User: The target is a phage protein: MAYSYEVVRPFVDAEDNKPYEVGDIYPTDITDERITQLLHADNRYNKQYIKLVVDSKNTKAELIEIAHKHGIEVSENDTKADILDTLEG

The starting antibody Fv, numbered sequentially along its heavy (HC) and light (LC) chains, is: VH: QVQLVQSGAEVKKPGASVKVSCKASGYTSTDVDDHWVRQAPGQGLEWMGYIQNKPPIIEYNQKFKDRVTMTRDTSTSTVYMELSSLRSEDTAVYYCARYDTSDPSFSYWGQGTLVTVSS VL: DVVMTQSPLSLPVTLGQPASISCRSSQSLLDSKGDTLLHWFQQRPGQSPRRLIYKVSNRSSGVPDRFSGSGSGTDFTLKISRVEAEDVGVYYCSQDLEVPVTFGGGTKVEIK

Predicted complex (target, then binder):
């Protein structure tokens, strides 16, 4: 299962004061709450800070697992290409 | 009642650094944003950056991003702003401000800290 | 950066009379939730700023009802219905829709 996060809005992580610039890779070992805050813009200013990056080297089953981890709705009846398009949004 | 109390006035030479503290007393909501704003003598207000608590992130005014560091110590209810490579144009009163994001009718400002940069 | 332009720069007023301060933003301040992120601050002589009005028209806690805010789009107004001696100071508009947060240049209210 291969995915990464790419920074789309500059910020400093307040936990360790580490700066992130647009295009940087953000760590994947984060909580569901942090995913909601940074990826899904569930924050005070409704800003997206990271985006999900996936590719076609994942199997369809892996893409479905990635979608479920990130709270993104997909169907087992969707094609692999459709799931990729949904995840890359 | 919430009060923000800042550290005392400082006199610095060009090239030095200064670290200003801002201690919150009273009730502290977990849904707050802490800002730093400065005011040069006879001038208006200039925003330097903030620390959001939810999400826990910091954004700086790009003008200062290479010289400013903001940190929070939750155990002492204190936020800090450190400005390095000081210049004479950094002479200003530095304010901390706290905005309650769960009840926006409440906001608080510190008393200000005068930082004077002179040779 | 979003530019905030205030007028007038200086506003001498007679005690008990109304005062009106204008603020214009270089872009709309409407956010994705339908809120307009325009705020007003007061700085009395020798004191820290305090927020008077948030999101165009909402008074902060403890702010007298003689202060009111209005406006939409890019044009906003702060009004004091009857100026009191304690209202002397500099008034700033501000936006926090975009980083950096920016302030207007200020309007100095004085009693004449």
């Amino acid at each position: 299962m291969a995915y990464s996060y790419e920074v789309v809005r500059p910020f400093v992580d307040a936990e360790d004061n580490k700066p992130y610039e647009v295009g940087d890779i953000y760590p994947t070992d984060i909580t569901d709450e942090r995913i909601t805050q940074l990826l899904h813009a569930d924050n005070r200013y409704n800003k997206q800070y990271i985006k999900l990056v996936v590719d076609s080297k994942n199997t369809k089953a892996e893409l479905i697992e990635i979608a479920h981890k990130h709270g993104i709705e997909v169907s087992e009846n969707d094609t692999k290409a459709d799931i990729l398009d949904t995840l890359e949004g | 009642q919430v009060q923000l109390v800042q550290s005392g006035a400082e006199v610095k030479k060009p090239g030095a650094s200064v670290k200003v503290s801002c201690k919150a007393s009273g009730y502290t909501s977990t849904d707050v944003d802490d800002h730093w704003v400065r005011q040069a003598p006879g001038q208006g207000l200039e925003w330097m950056g903030y620390i959001q608590n939810k999400p826990p992130i910091i954004e700086y005014n790009q003008k200062f991003k290479d010289r400013v560091t903001m940190t929070r110590d939750t155990s002492t209810s204190t936020v800090y702003m450190e400005l390095s490579s000081l210049r004479s144009e950094d002479t200003a009163v530095y304010y901390c401000a706290r905005y309650d994001t769960s009840d926006p009718s409440f906001s608080y400002w510190g008393q200000g800290t005068l930082v004077t940069v002179s040779s | 950066d979003v530019v905030m332009t205030q007028s007038p720069l200086s506003l001498p007023v007679t005690l008990g009379q109304p005062a009106s301060i204008s603020c214009r933003s270089s872009q709309s301040l409407l956010d994705s939730k339908g809120d307009t992120l325009l705020h007003w601050f007061q700085q009395r002589p020798g004191q820290s700023p305090r927020r008077l009005i948030y999101k165009v028209s909402n008074r902060s806690s403890g702010v007298p009802d003689r202060f009111s805010g209005s406006g939409s789009g890019t044009d906003f107004t702060l009004k004091i219905s009857r100026v009191e001696a304690e209202d002397v100071g500099v008034y700033y508009c501000s936006q926090d829709l975009e980083v950096p947060v920016t302030f207007g240049g200020g309007t100095k209210v004085e009693i004449k």

Advisor: All structures and binding outcomes here are computed predictions, not measurements.

User: What is the expected outcome of HC I58Y with LC K33L?

Advisor: Binding is likely impaired relative to the parent, our best design so far. HC Y58 keeps the backbone hydrogen bond to target V12 and the packing against V12 and A14, while LC L33 nearly loses contact with target N46. Either mutation could be responsible.

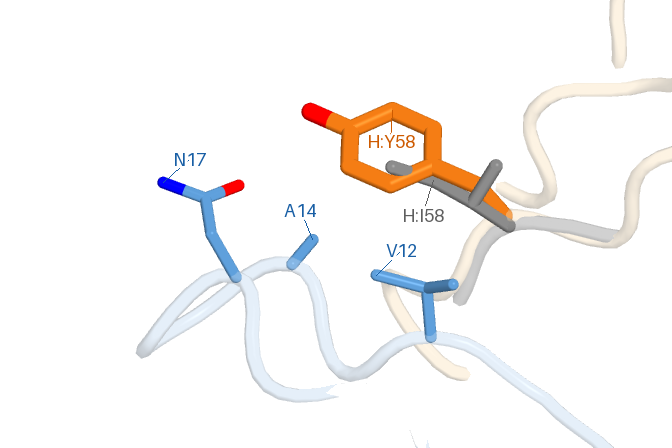
HC I58Y, with the old side chain gray, the new one orange, and target V12, A14 and N17 blue. Throughout, dashed lines are the polar contacts of just the one model drawn; the discussion ignores those that don't recur across predictions.

User: True or false: HC D33E with HC E59R would boost predicted affinity.

Advisor: False; predicted affinity falls. HC E33 preserves the salt bridge to target R44. HC R59, however, replaces a salt bridge to target R9 with a nearby positive charge, so repulsion plausibly contributes.

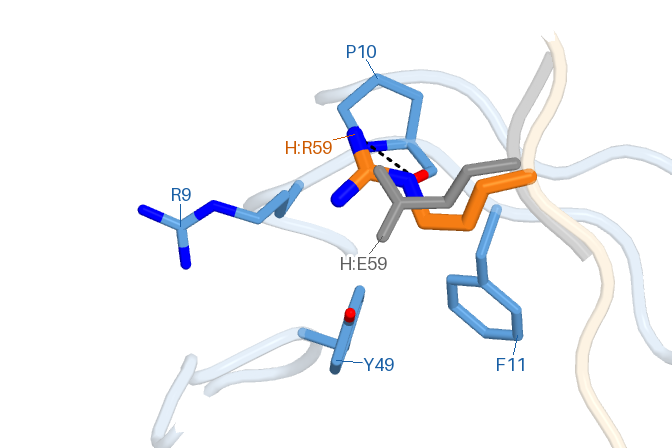
HC E59R beside target R9, P10, F11 and Y49.

User: Do HC T101E and HC S107A improve complementarity?

Advisor: Yes, modelled binding improves, and this mutant becomes the parent. Direct contacts don't explain it: HC E101 only grazes target R44, which the threonine rested against, and HC 107 has no stable contact before or after. Elsewhere, HC Q52 gains a hydrogen bond to target R44's backbone.

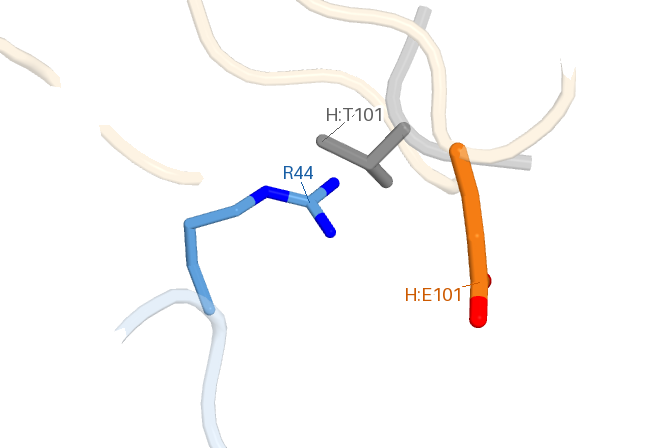
HC T101E beside target R44.

User: Is HC I58L with HC Y99R a gain-of-affinity pair?

Advisor: No, it reduces predicted affinity. HC L58 retains the isoleucine's contacts. HC R99 still lies against target R44, but now brings like charges together, which may be the cost.

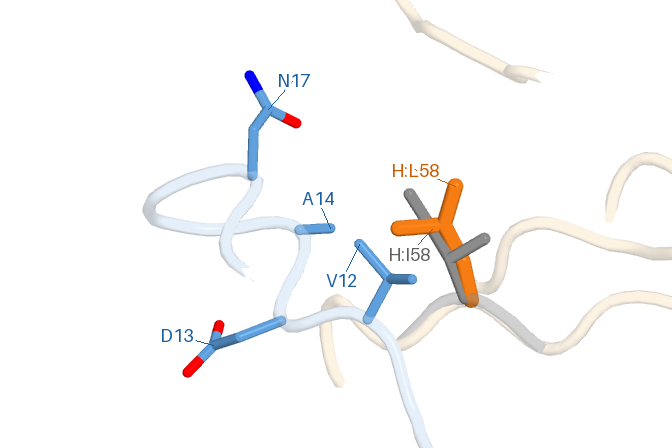
HC I58L beside target V12, D13, A14 and N17.

User: How should HC Q52L with LC V99T compare with the parent?

Advisor: Binding is predicted to weaken. HC L52 gives up the hydrogen bond to target R44's backbone and settles against target Y45. LC T99 trades packing on Y45 for a hydrogen bond to target R9. Their effects cannot be separated here.

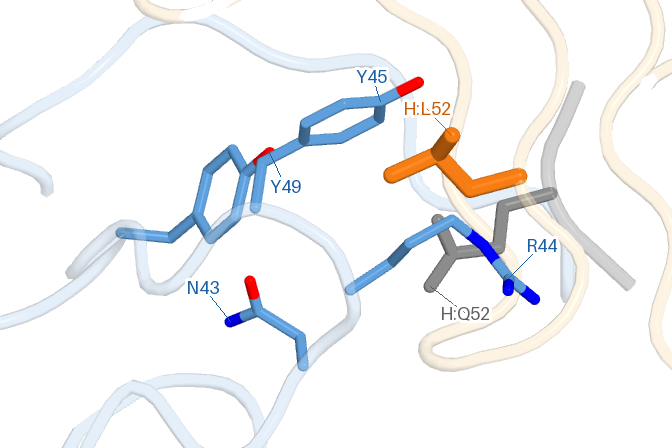
HC Q52L beside target N43, R44, Y45 and Y49.

User: True or false: HC D33S with HC Q52Y would raise predicted affinity.

Advisor: False; computed affinity drops sharply. HC Y52 preserves the glutamine's contacts with target R44, but the short, neutral HC S33 loses both its salt bridge and its packing there, making it the likelier cause.

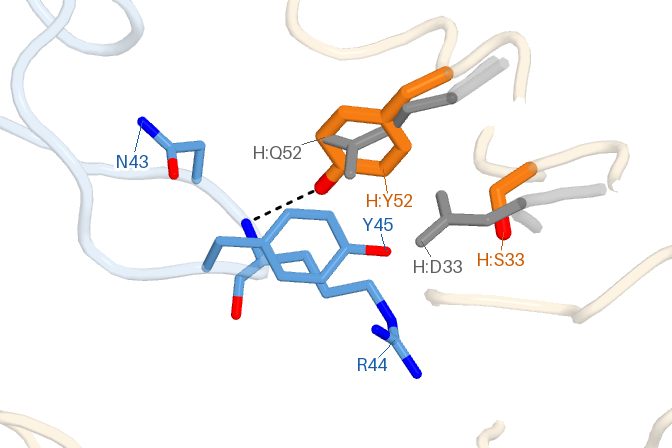
HC Q52Y and HC D33S beside target N43, R44 and Y45.

User: Does HC D33S with HC Y50W improve the fit?

Advisor: No, predicted binding worsens. HC W50 leans on target Y45 as the tyrosine does. The salt bridge from HC 33 to target R44 disappears again, as does HC Q52's hold on that arginine.

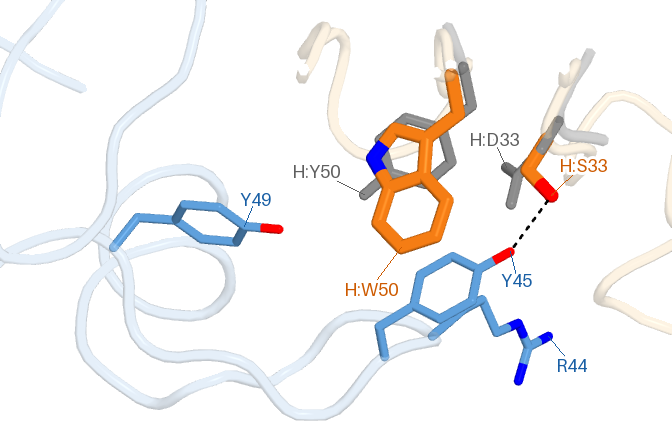
HC Y50W and HC D33S beside target R44, Y45 and Y49.

User: Would HC D33R with LC L97Y gain affinity?

Advisor: No, the predicted loss is large. HC R33 hydrogen-bonds to target Y45, but puts a positive charge beside target R44, probably turning attraction into repulsion. LC Y97 merely brushes target Y45 and K47.

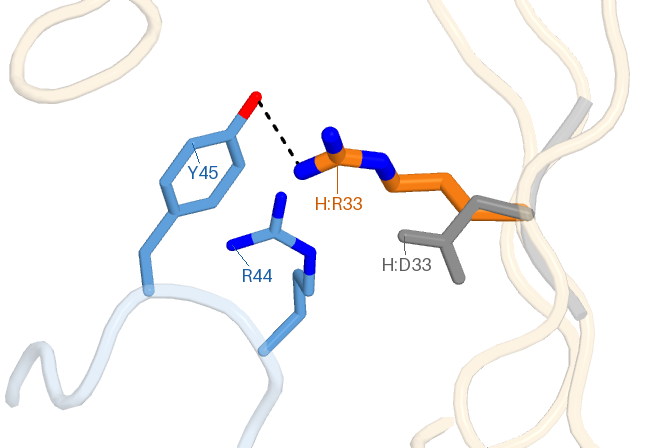
HC D33R beside target R44 and Y45.

User: What is expected of HC I58F with LC V99L?

Advisor: Binding is expected to be much weaker. HC F58 keeps the contacts with target V12 and A14, and LC L99 still meets target Y45. Packing is lost between HC P56 and target A14 and between HC E59 and target Y49, but the contacts don't clearly explain so large a drop.

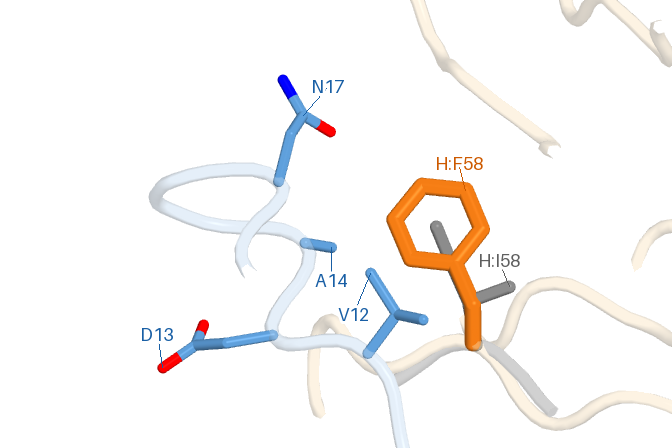
HC I58F beside target V12, D13, A14 and N17.

User: True or false: HC I58Y with HC Y99W would strengthen modelled binding.

Advisor: False; modelled binding is far worse. Both positions keep their contacts, while HC P56 stops packing against target A14 and E15. The bulkier rings may shift the neighbouring loop, though neither is tested alone.

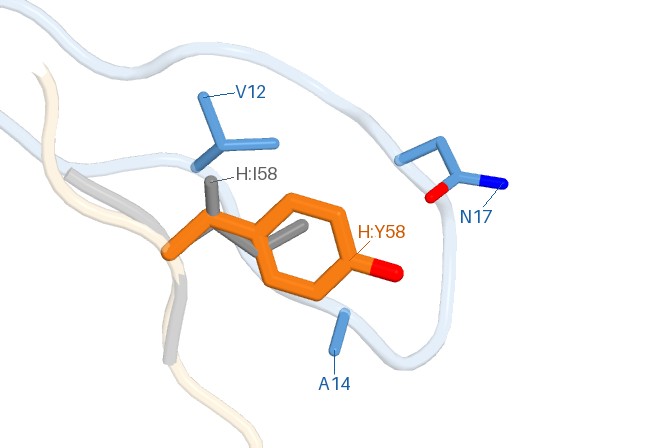
HC I58Y beside target V12, A14 and N17.

User: Does HC P56A improve complementarity?

Advisor: No, predicted binding is about unchanged, so the parent stays. Alanine keeps the backbone hydrogen bonds to target A14 and R34, and gives up packing against target E15 and R34 at little apparent net cost.

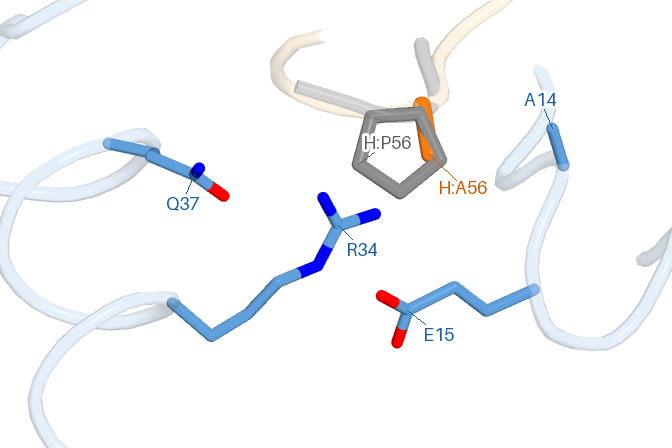
HC P56A beside target A14, E15, R34 and Q37.

User: Is HC P55S a gain-of-affinity mutation?

Advisor: Yes, predicted affinity improves, making this the new parent. Proline rests against target Q37 and N43, whereas serine makes backbone hydrogen bonds with target R34 and Q37. Removing the rigid ring may let the loop fit this helix better. Elsewhere, HC E101 gains a salt bridge to target R44, though HC P56 loses its hydrogen bond to target A14.

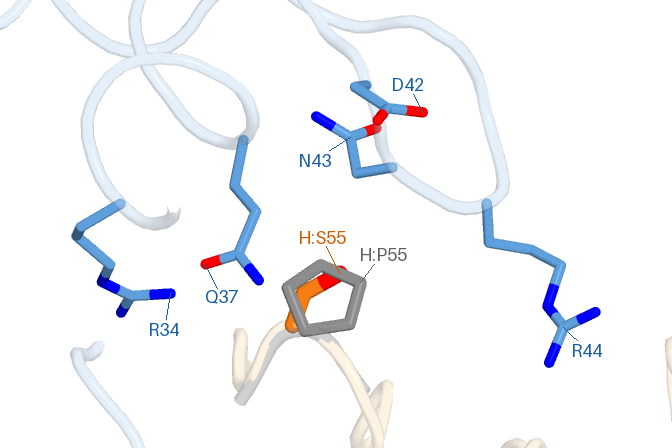
HC P55S beside target R34, Q37, D42, N43 and R44.

User: What is the expected outcome of HC Q52E?

Advisor: Binding is likely comparable, and the mutation is not kept. Glutamate retains the hydrogen bond to target R44's backbone and adds contact with target N43, but its charge yields no salt bridge.

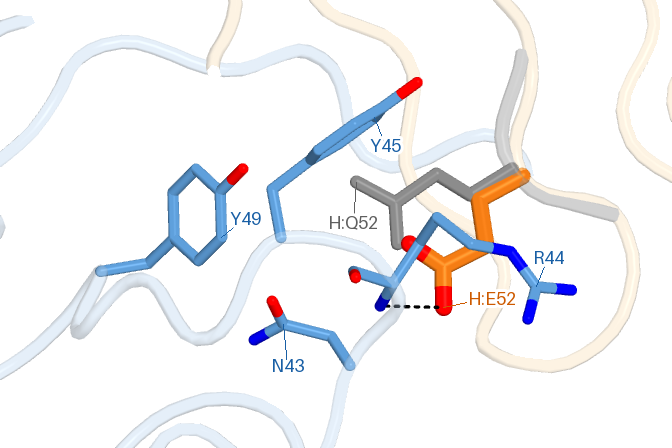
HC Q52E beside target N43, R44, Y45 and Y49.

User: True or false: HC P56A would boost the current parent's predicted affinity.

Advisor: True, predicted affinity rises, and the mutation is carried forward. HC A56 restores the backbone hydrogen bond to target A14 while keeping the contacts with target E15 and R34. The same mutation is neutral beside HC P55, so its benefit appears to depend on HC S55.

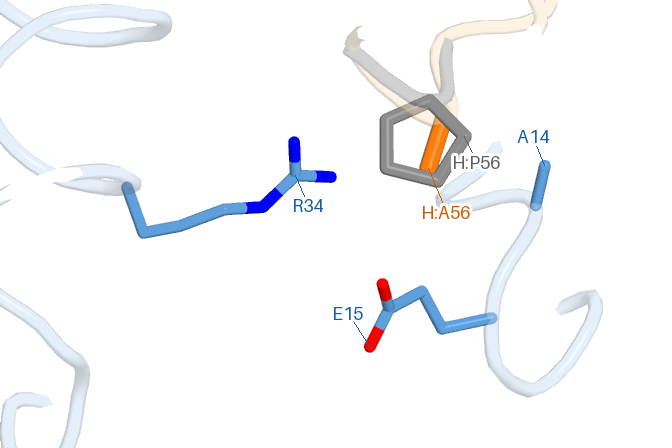
HC P56A beside target A14, E15 and R34.

User: Do HC D33T and HC S55G improve the fit?

Advisor: No, computed binding worsens. Uncharged HC T33 loses the salt bridge to target R44 and hardly reaches it. HC G55 keeps the backbone hydrogen bond to target R34 but no longer packs against Q37. Both losses may matter.

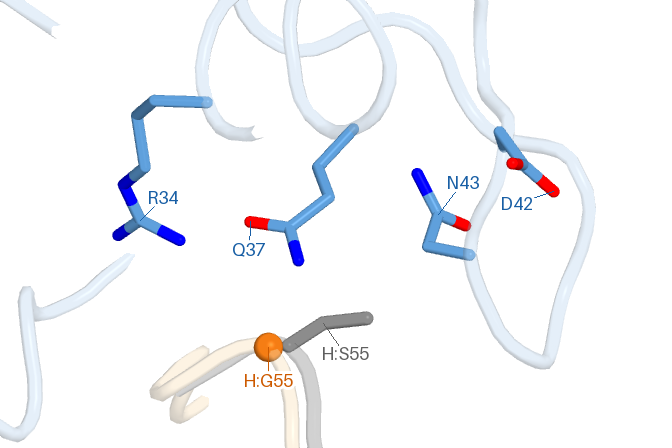
HC S55G beside target R34, Q37, D42 and N43.

User: Does HC S55G alone gain affinity?

Advisor: No, it lowers predicted affinity. Packing against target Q37 again disappears, and HC D31 and HC Y99 lose contacts with target R44. A new salt bridge from HC K54 to target D42 does not compensate. Glycine may leave the loop too flexible.

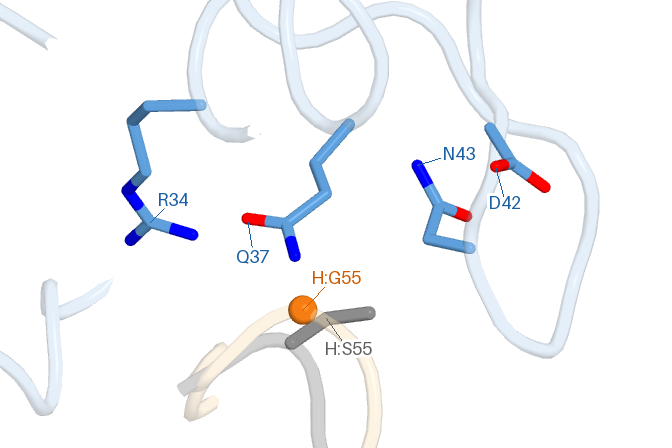
HC S55G beside target R34, Q37, D42 and N43.

User: How should HC Q52L with HC E101Y compare with the parent?

Advisor: Binding is predicted to improve, and both mutations are kept. HC L52 loses the hydrogen bond to target R44's backbone but packs against both R44 and Y45. HC Y101 lies against R44, which the glutamate scarcely reaches in the parent; aromatic rings often suit arginine's flat, charged end. LC L37 and LC D96 also gain contacts with target Y45. HC Q52L fares worse with LC V99T in an earlier parent, so context seems to matter, and neither mutation earns sole credit.

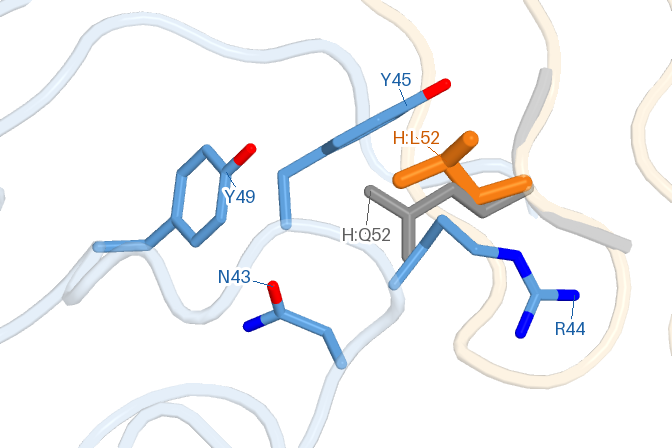
HC Q52L beside target N43, R44, Y45 and Y49.

User: Which design is best overall?

Advisor: That last mutant, which carries HC Q52L, P55S, P56A, T101Y and S107A, with LC unchanged. It is predicted to bind far better than the start, with a confidently modelled interface.

Its sequence is: VH: QVQLVQSGAEVKKPGASVKVSCKASGYTSTDVDDHWVRQAPGQGLEWMGYILNKSAIIEYNQKFKDRVTMTRDTSTSTVYMELSSLRSEDTAVYYCARYDYSDPSFAYWGQGTLVTVSS VL: DVVMTQSPLSLPVTLGQPASISCRSSQSLLDSKGDTLLHWFQQRPGQSPRRLIYKVSNRSSGVPDRFSGSGSGTDFTLKISRVEAEDVGVYYCSQDLEVPVTFGGGTKVEIK

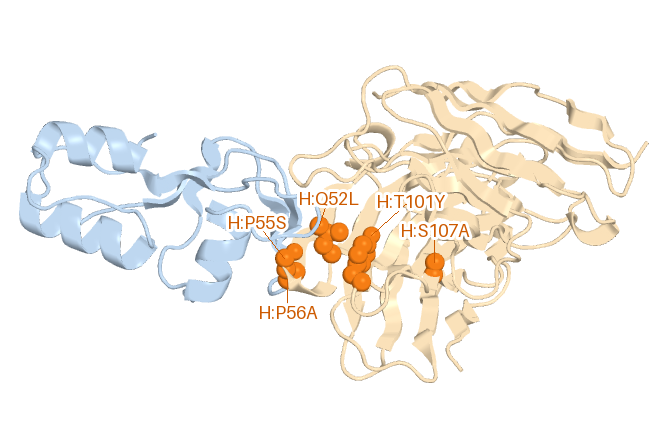
The final complex, with the target pale blue, the binder pale orange, and side chains that differ from the start as orange spheres.

User: What does this target want from a binder?

Advisor: The predictions favor surrounding target R44 and Y45 with acids and packing side chains. HC D31 and HC D33 form salt bridges to R44, HC Y101 lies against it, and HC L52 spans both residues. HC Y50, LC L37 and LC D96 further enclose Y45.

They also favor backbone hydrogen bonds from the second HC binding loop to target V12, A14 and R34, with small residues at HC 55 and 56 (serine and alanine) and isoleucine at HC 58. Hydrophobic HC I57 meets target L38, N43 and Y49, while HC E59 and HC K65 pair with the opposite charges of target R9 and E21.

They disfavor glycine at HC 55. On the evidence of paired mutations only, they also disfavor removing the acid at HC 33, placing arginine at HC 33, 59 or 99 beside the target's own arginines, and putting leucine or an aromatic residue at HC 58.